The antibody Fv covered a lysine- and arginine-rich surface of the IrrE N-terminal-like domain-containing protein, formed by several β-strands and neighbouring loops, with a small hydrophobic patch among the charges. The structures and effects on binding described here were a prediction model's presumably reasonable guesses, and none was measured.

Target sequence: MNTSSYKPRQITIGGQKYRIVYKKDLDDFGNLDVDKKIITIRENLNNKDRLDTLLHEAFHACLALSGLSYLIDDENKEEALVRAFDSLLLPVIKRELRKPYF

Starting Fv: VH: QVQLVQSGAEVKKPGASVKVSCKASGYTFTDYFMHWVRQAPGQGLEWMGEIFPGTGTTNYNEKFNTRVTMTRDTSTSTVYMELSSLRSEDTAVYYCVLDYSESYYSALAYWGQGTTVTVSS VL: DIQLTQSPSFLSASVGDRVTITCSASTSVEYLEWYQQKPGKAPKLLIYTVSNLQSGVPSRFSGSGSGTEFTLTISSLQPEDFATYYCHQDSSNSLTFGQGTKLEIK

Numbering is sequential along each chain; H: and L: mark the binder's heavy and light chains, and target residues have no prefix. Initially, H:Phe33 and H:Phe52 covered the patch around Val21 and Ile38, while acidic side chains paired with Arg9, Lys17, Arg19 and Lys36. Each mutant was compared with the parent sequence, meaning the best design up to that point.

## L:Glu30→Arg

With L:Glu30→Arg, predicted binding was greatly diminished. The glutamate had hydrogen-bonded to Thr12 and rested against it, whereas the mutant could not be placed reliably on the target. A longer, positive side chain was plausibly unwelcome beside such a basic surface.

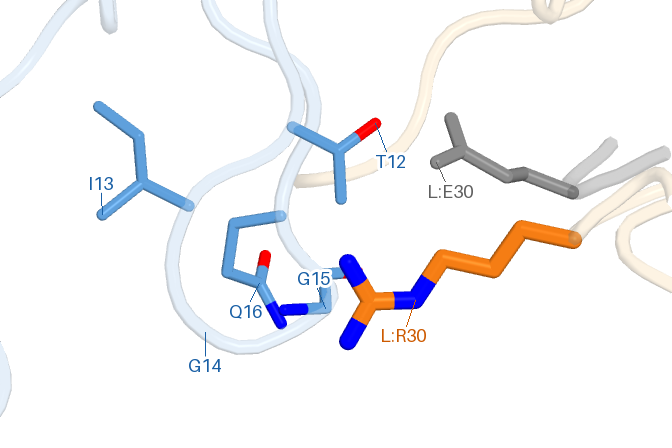
L:Glu30→Arg overlaid on the parent pose near Thr12, Ile13, Gly14, Gly15 and Gln16, with the old side chain gray, the new one orange and target residues blue. These views use one predicted model apiece and draw its polar contacts as dashes; the text counts only contacts that most of the models share.

## H:Thr55→Val

H:Thr55→Val was evaluated next, and the prediction was neutral. Replacing the hydroxyl with a methyl removed a hydrogen bond to the Tyr22 backbone, but valine kept the Lys23 contact and added Val21, while L:Tyr31 gained a bond to the Gly15 backbone. These changes seemed to cancel, and the parent sequence stood.

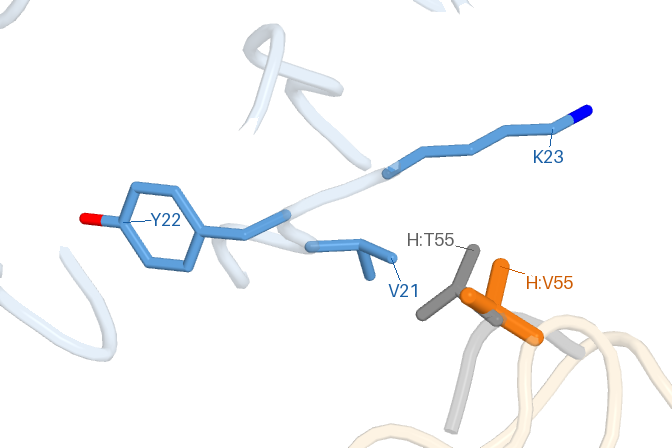
H:Thr55→Val beside Val21, Tyr22 and Lys23.

## H:Phe52→Ile

In the presence of H:Phe52→Ile, modelled binding appeared much weaker. The phenyl ring had lain against Val21 and Ile38, and with isoleucine no dependable binding mode emerged. Hydrophobicity alone was apparently insufficient here; the ring's reach and flat face probably mattered.

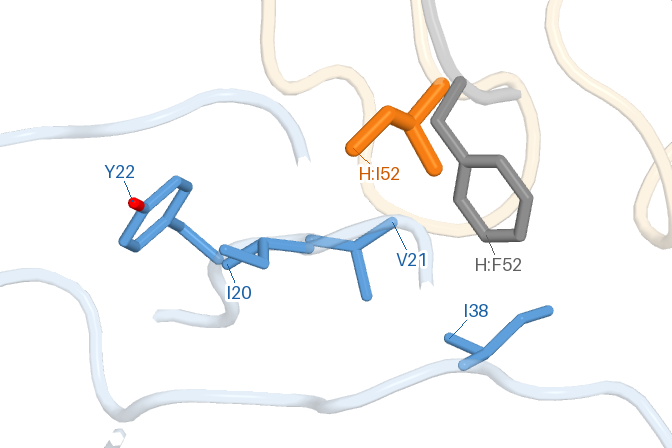
H:Phe52→Ile overlaid on the parent pose, with Ile20, Val21, Tyr22 and Ile38.

## L:Leu95→Ala

For L:Leu95→Ala, the computed binding outlook was positive. Leucine had packed against Arg9, which alanine hardly reached, but H:Asn59 now packed there instead. L:Tyr31 exchanged its Thr12 and Lys17 contacts for a hydrogen bond to the Gly15 backbone. The smaller side chain may have let Arg9 settle better between the two chains. This mutant became the parent sequence.

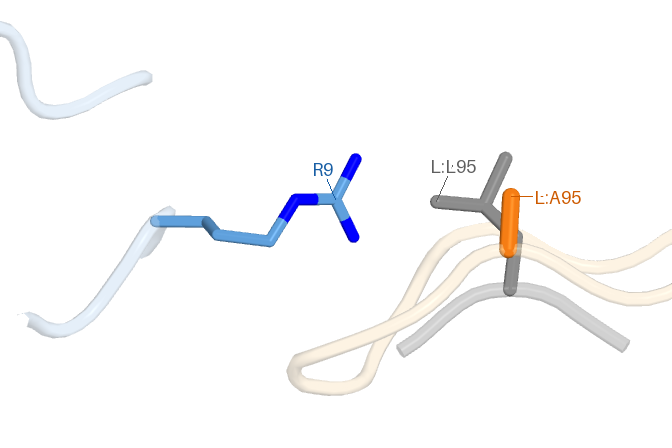
L:Leu95→Ala beside Arg9.

## H:Asp31→Asn

As for H:Asp31→Asn, the Fv was predicted to bind far more loosely. Asparagine still lay against Lys36, but the salt bridge was gone. Because the two side chains are nearly the same size and shape, the loss pointed to the negative charge as the useful feature.

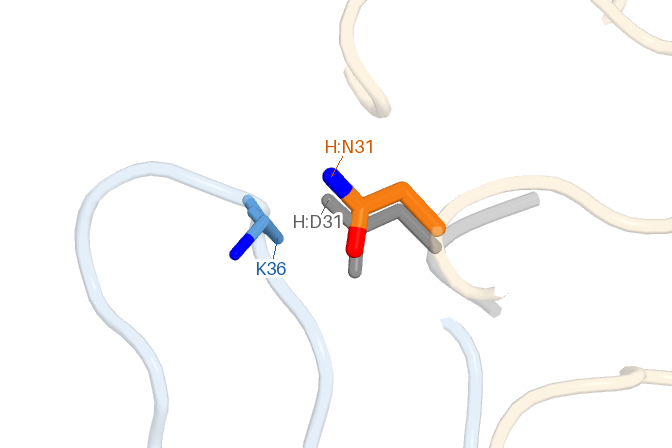
H:Asp31→Asn beside Lys36.

## L:Ser91→His

L:Ser91→His gave a much looser predicted binder than the parent sequence. Both residues only grazed Gln10, so the local contacts did not explain the drop. Elsewhere, H:Thr57 lost Val21 and L:Tyr31 lost Gly15, while the H:Ser106 backbone gained a bond to Lys17; perhaps the bulky ring disturbed the wider fit.

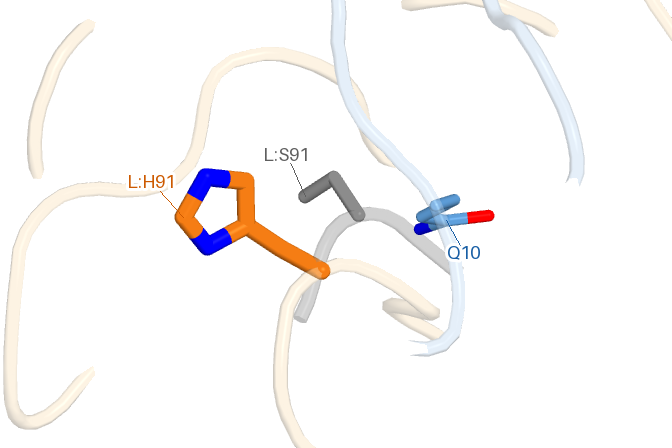
L:Ser91→His beside Gln10.

## L:Glu30→Asp and L:Ser92→Pro

With L:Glu30→Asp and L:Ser92→Pro together, predicted binding was diminished. The shorter acid kept its hydrogen bond to Thr12 but lost the packing, and proline still bonded to Arg9 through the backbone. Renewed contacts between L:Tyr31 and Lys17 did not compensate. Either reduced reach or a stiffened loop could have been responsible.

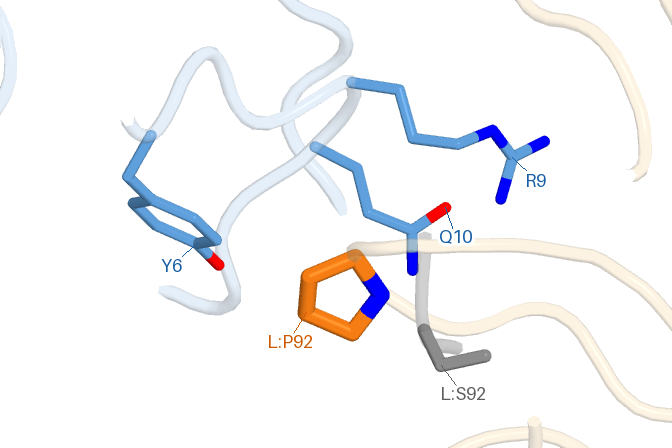
L:Ser92→Pro with Tyr6, Arg9 and Gln10.

## L:Glu30→Tyr

When L:Glu30→Tyr was evaluated, the prediction was strongly unfavorable. Glutamate had engaged Thr12, but the tyrosine mutant had no trustworthy placement. Together with the arginine result, this suggested that the position tolerated a large, non-acidic side chain poorly.

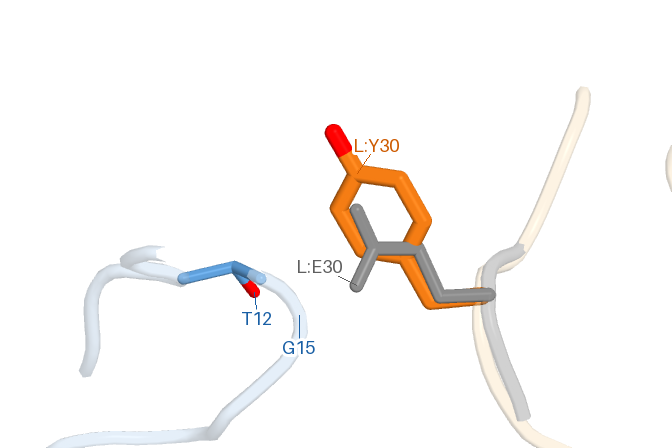
L:Glu30→Tyr overlaid on the parent pose, with Thr12 and Gly15.

## H:Tyr104→Asn and L:Ser91→Asp

In the presence of H:Tyr104→Asn and L:Ser91→Asp, modelled binding appeared weaker. The tyrosine had leaned on Lys37, whereas asparagine merely brushed Gln16. L:Asp91 made backbone hydrogen bonds to Arg9 and Gln10. The lost packing may have outweighed those bonds, though this mutant could not separate the two mutations.

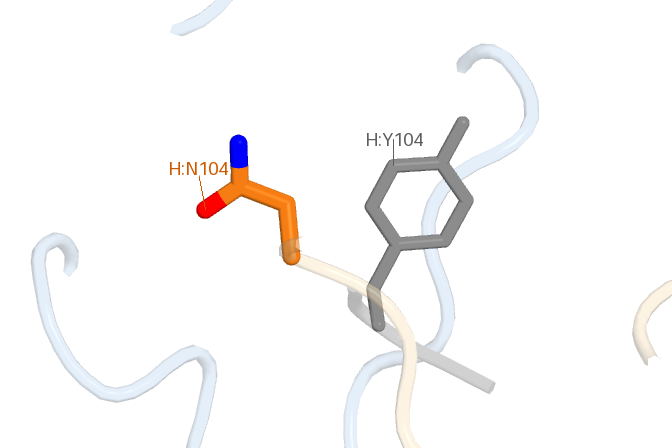
H:Tyr104→Asn with the parent binder overlaid on the new pose and no target residue near enough to draw.

## H:Thr57→Gly and H:Tyr104→Asp

For H:Thr57→Gly with H:Tyr104→Asp, the computed outlook was positive. Glycine gave up threonine's packing against Val21 and its bond to the Tyr22 backbone, while position 104 traded Lys37 packing for a backbone hydrogen bond to Lys17.

The pose also shifted: H:Phe33 reached Ile38, H:Phe52 moved from Val21 to Lys36, H:Thr55 swapped packing against Lys23 for a backbone bond, and L:Glu30 lost its bond to Thr12. Glycine may have allowed the rearrangement, with the added acid suiting the basic surface. Both mutations were carried forward.

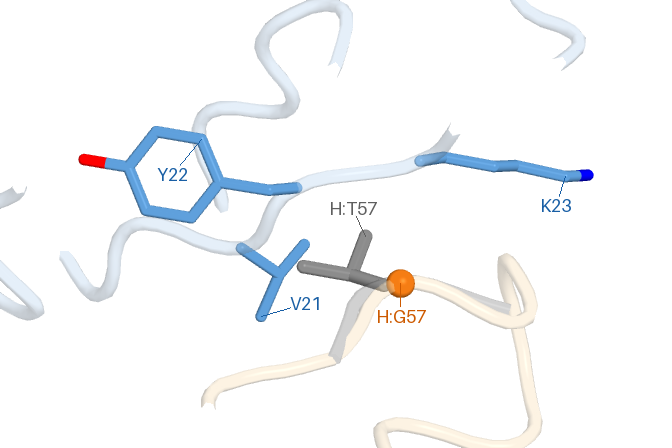
H:Thr57→Gly near Val21, Tyr22 and Lys23, with the parent binder overlaid on the new pose.

## H:Asp104→Glu

As for H:Asp104→Glu, the Fv was expected to bind much like the parent sequence. Both acids bonded to Lys17 through their backbone, an interaction that presumably cared little about an extra methylene. Aspartate was retained.

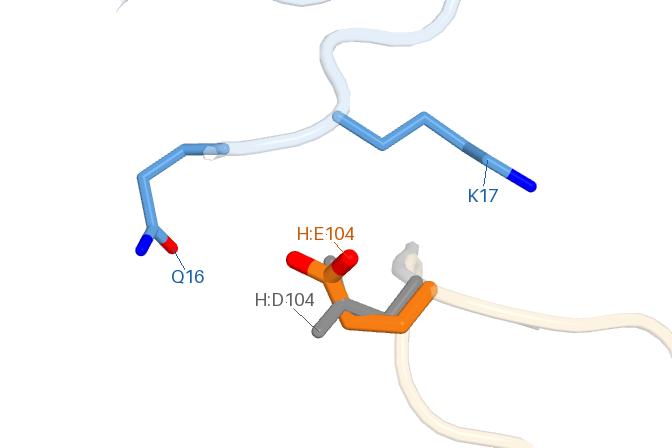
H:Asp104→Glu beside Gln16 and Lys17.

## H:Thr55→Val in the shifted pose

This time H:Thr55→Val gave a tighter predicted binder, and it joined the parent sequence. The backbone bond to Lys23 persisted, and H:Asp99 recovered a salt bridge with Arg19. Threonine's hydroxyl had already lost its Tyr22 partner, so removing it probably cost less than before, although the local contacts did not explain the gain.

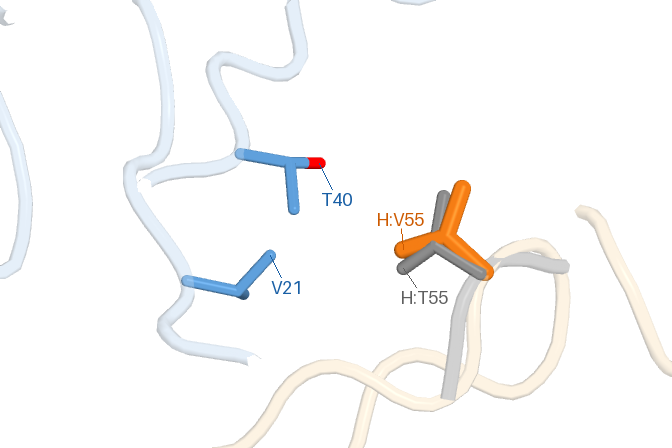
H:Thr55→Val with Val21 and Thr40.

## H:Phe52→Leu and H:Asn59→Pro

With H:Phe52→Leu and H:Asn59→Pro, predicted binding fell sharply. Leucine kept Ile38 but touched Val21 in place of Lys36. Proline kept Arg9 while losing Tyr22 and the hydrogen bond to the Ile20 backbone, and neighbouring H:Thr58 lost a bond to Tyr22. New contacts from L:Asn93 to Ser5 and Lys7 did not make up the difference. Either mutation could have loosened the hold on the strands.

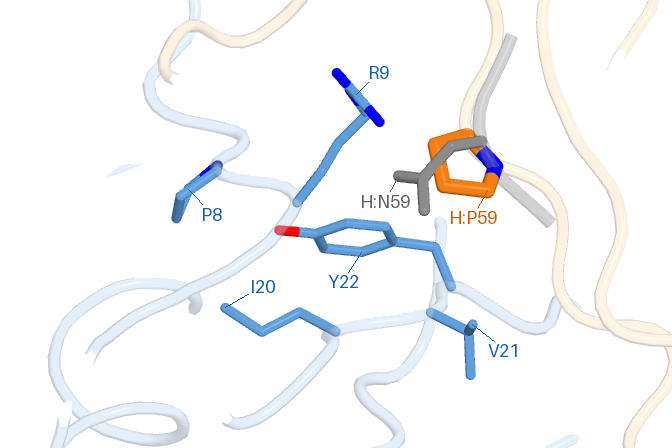
H:Asn59→Pro with Pro8, Arg9, Ile20, Val21 and Tyr22.

## L:Asn93→Trp

L:Asn93→Trp was assessed, and its predicted effect was neutral. Asparagine had only skimmed the target's N-terminal loop, whereas tryptophan packed against Tyr6, Lys7 and Pro8. Covering a probably flexible segment may have earned little, and the mutation was not kept.

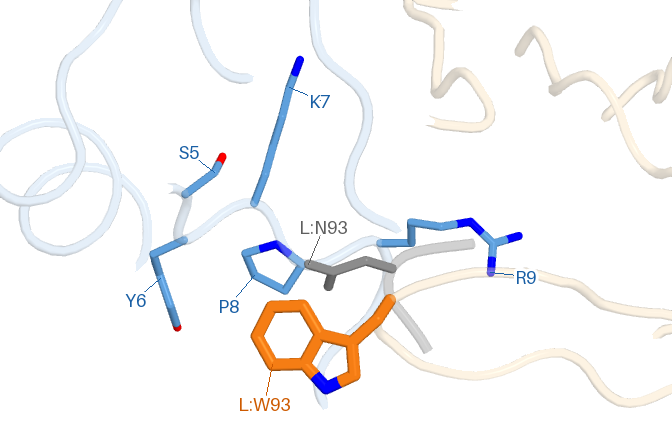
L:Asn93→Trp alongside Ser5, Tyr6, Lys7, Pro8 and Arg9.

## H:Phe33→Asp

In the presence of H:Phe33→Asp, modelled binding appeared severely diminished. The ring had spanned Arg19, Val21 and Ile38; aspartate scarcely reached Arg19, and H:Glu50 lost its salt bridge to that arginine. Despite new peripheral contacts to Lys17 and Lys36, an acid seemed a poor substitute for aromatic cover over the hydrophobic patch.

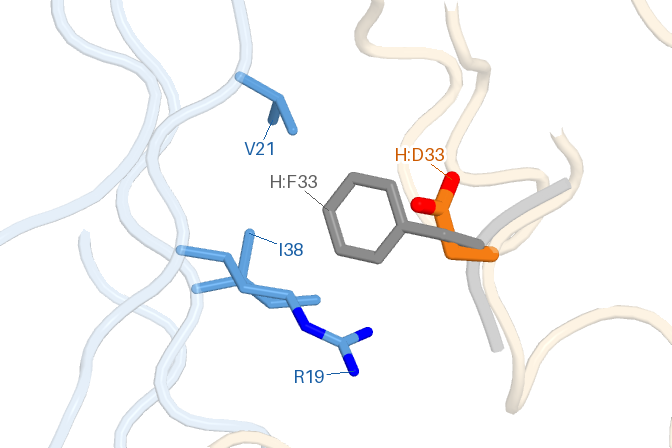
H:Phe33→Asp with Arg19, Val21 and Ile38.

## L:Ser91→Asp

For L:Ser91→Asp alone, the computed outlook was neutral, and serine stayed. Its backbone bond to Gln10 gave way to a glancing contact at no evident cost. This hinted that H:Tyr104→Asn had been the liability in the earlier pair, though the background had since changed.

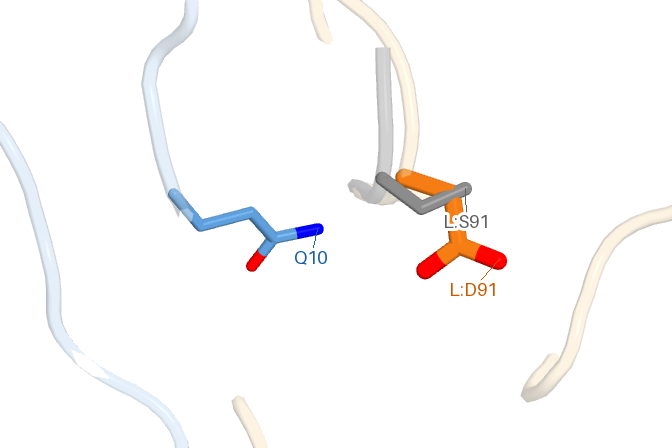
L:Ser91→Asp beside Gln10.

## H:Gly57→Thr

As for the reversion H:Gly57→Thr, the Fv was predicted to bind far more loosely. Neither residue made much direct contact, but threonine brought back parts of the earlier arrangement: H:Phe52 returned from Lys36 to Val21, H:Phe33 lost Ile38, and H:Val55 lost its backbone bond to Lys23. This isolated glycine's value in this background, probably a matter of clearance or backbone freedom.

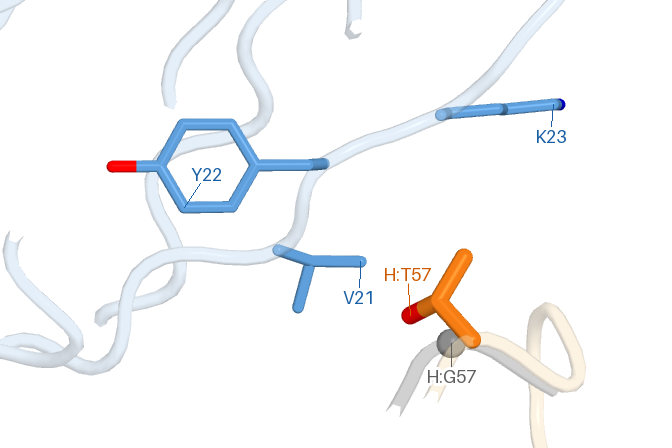
H:Gly57→Thr near Val21, Tyr22 and Lys23, with the parent binder overlaid on the new pose.

## L:Ser92→Thr

L:Ser92→Thr gave a predicted binder about as tight as the parent sequence, which was retained. Serine's backbone had hydrogen-bonded to Arg9, whereas threonine only brushed Arg9 and Gln10. That bond apparently contributed little by itself.

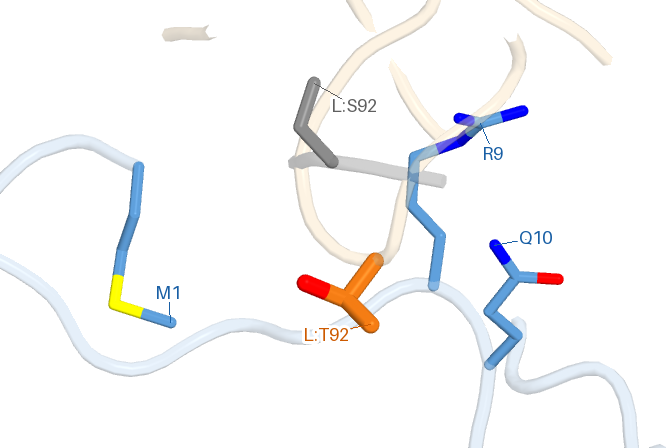
L:Ser92→Thr with Met1, Arg9 and Gln10.

## The final design and what the target favored

The best design combined L:Leu95→Ala, H:Thr57→Gly, H:Tyr104→Asp and H:Thr55→Val. It was predicted to bind far better than the starting Fv, with a confidently modelled interface.

Final Fv: VH: QVQLVQSGAEVKKPGASVKVSCKASGYTFTDYFMHWVRQAPGQGLEWMGEIFPGVGGTNYNEKFNTRVTMTRDTSTSTVYMELSSLRSEDTAVYYCVLDYSESDYSALAYWGQGTTVTVSS VL: DIQLTQSPSFLSASVGDRVTITCSASTSVEYLEWYQQKPGKAPKLLIYTVSNLQSGVPSRFSGSGSGTEFTLTISSLQPEDFATYYCHQDSSNSATFGQGTKLEIK

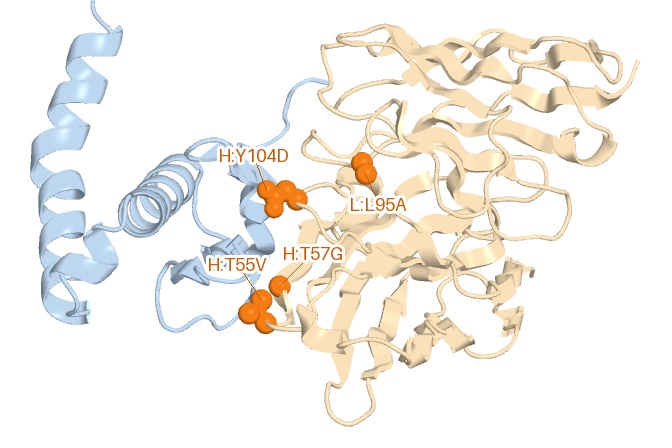
The final complex, with the target pale blue, the binder pale orange and side chains that differ from the start as orange spheres.

The predictions favored an aromatic centre surrounded by acids. H:Phe33 and H:Phe52 together covered Val21, Ile38 and the adjacent Arg19 and Lys36. Around them, H:Asp31 paired with Lys36, H:Glu50 with Arg9 and Arg19, H:Asp99 with Arg19, and L:Asp90 with Arg9, although only the first of these acids was tested by mutation. H:Thr58 and H:Asn59 held the target backbone at Tyr22 and Ile20.

The modelled fit also favored small residues at H:57 and L:95, namely glycine and alanine, and valine at H:55 once the pose had shifted. Either acid served at H:104, while extra packing from L:93 brought no clear benefit. The predictions argued against replacing either central phenylalanine, neutralizing H:Asp31, restoring threonine at H:57, or placing bulky side chains at L:30 or L:91.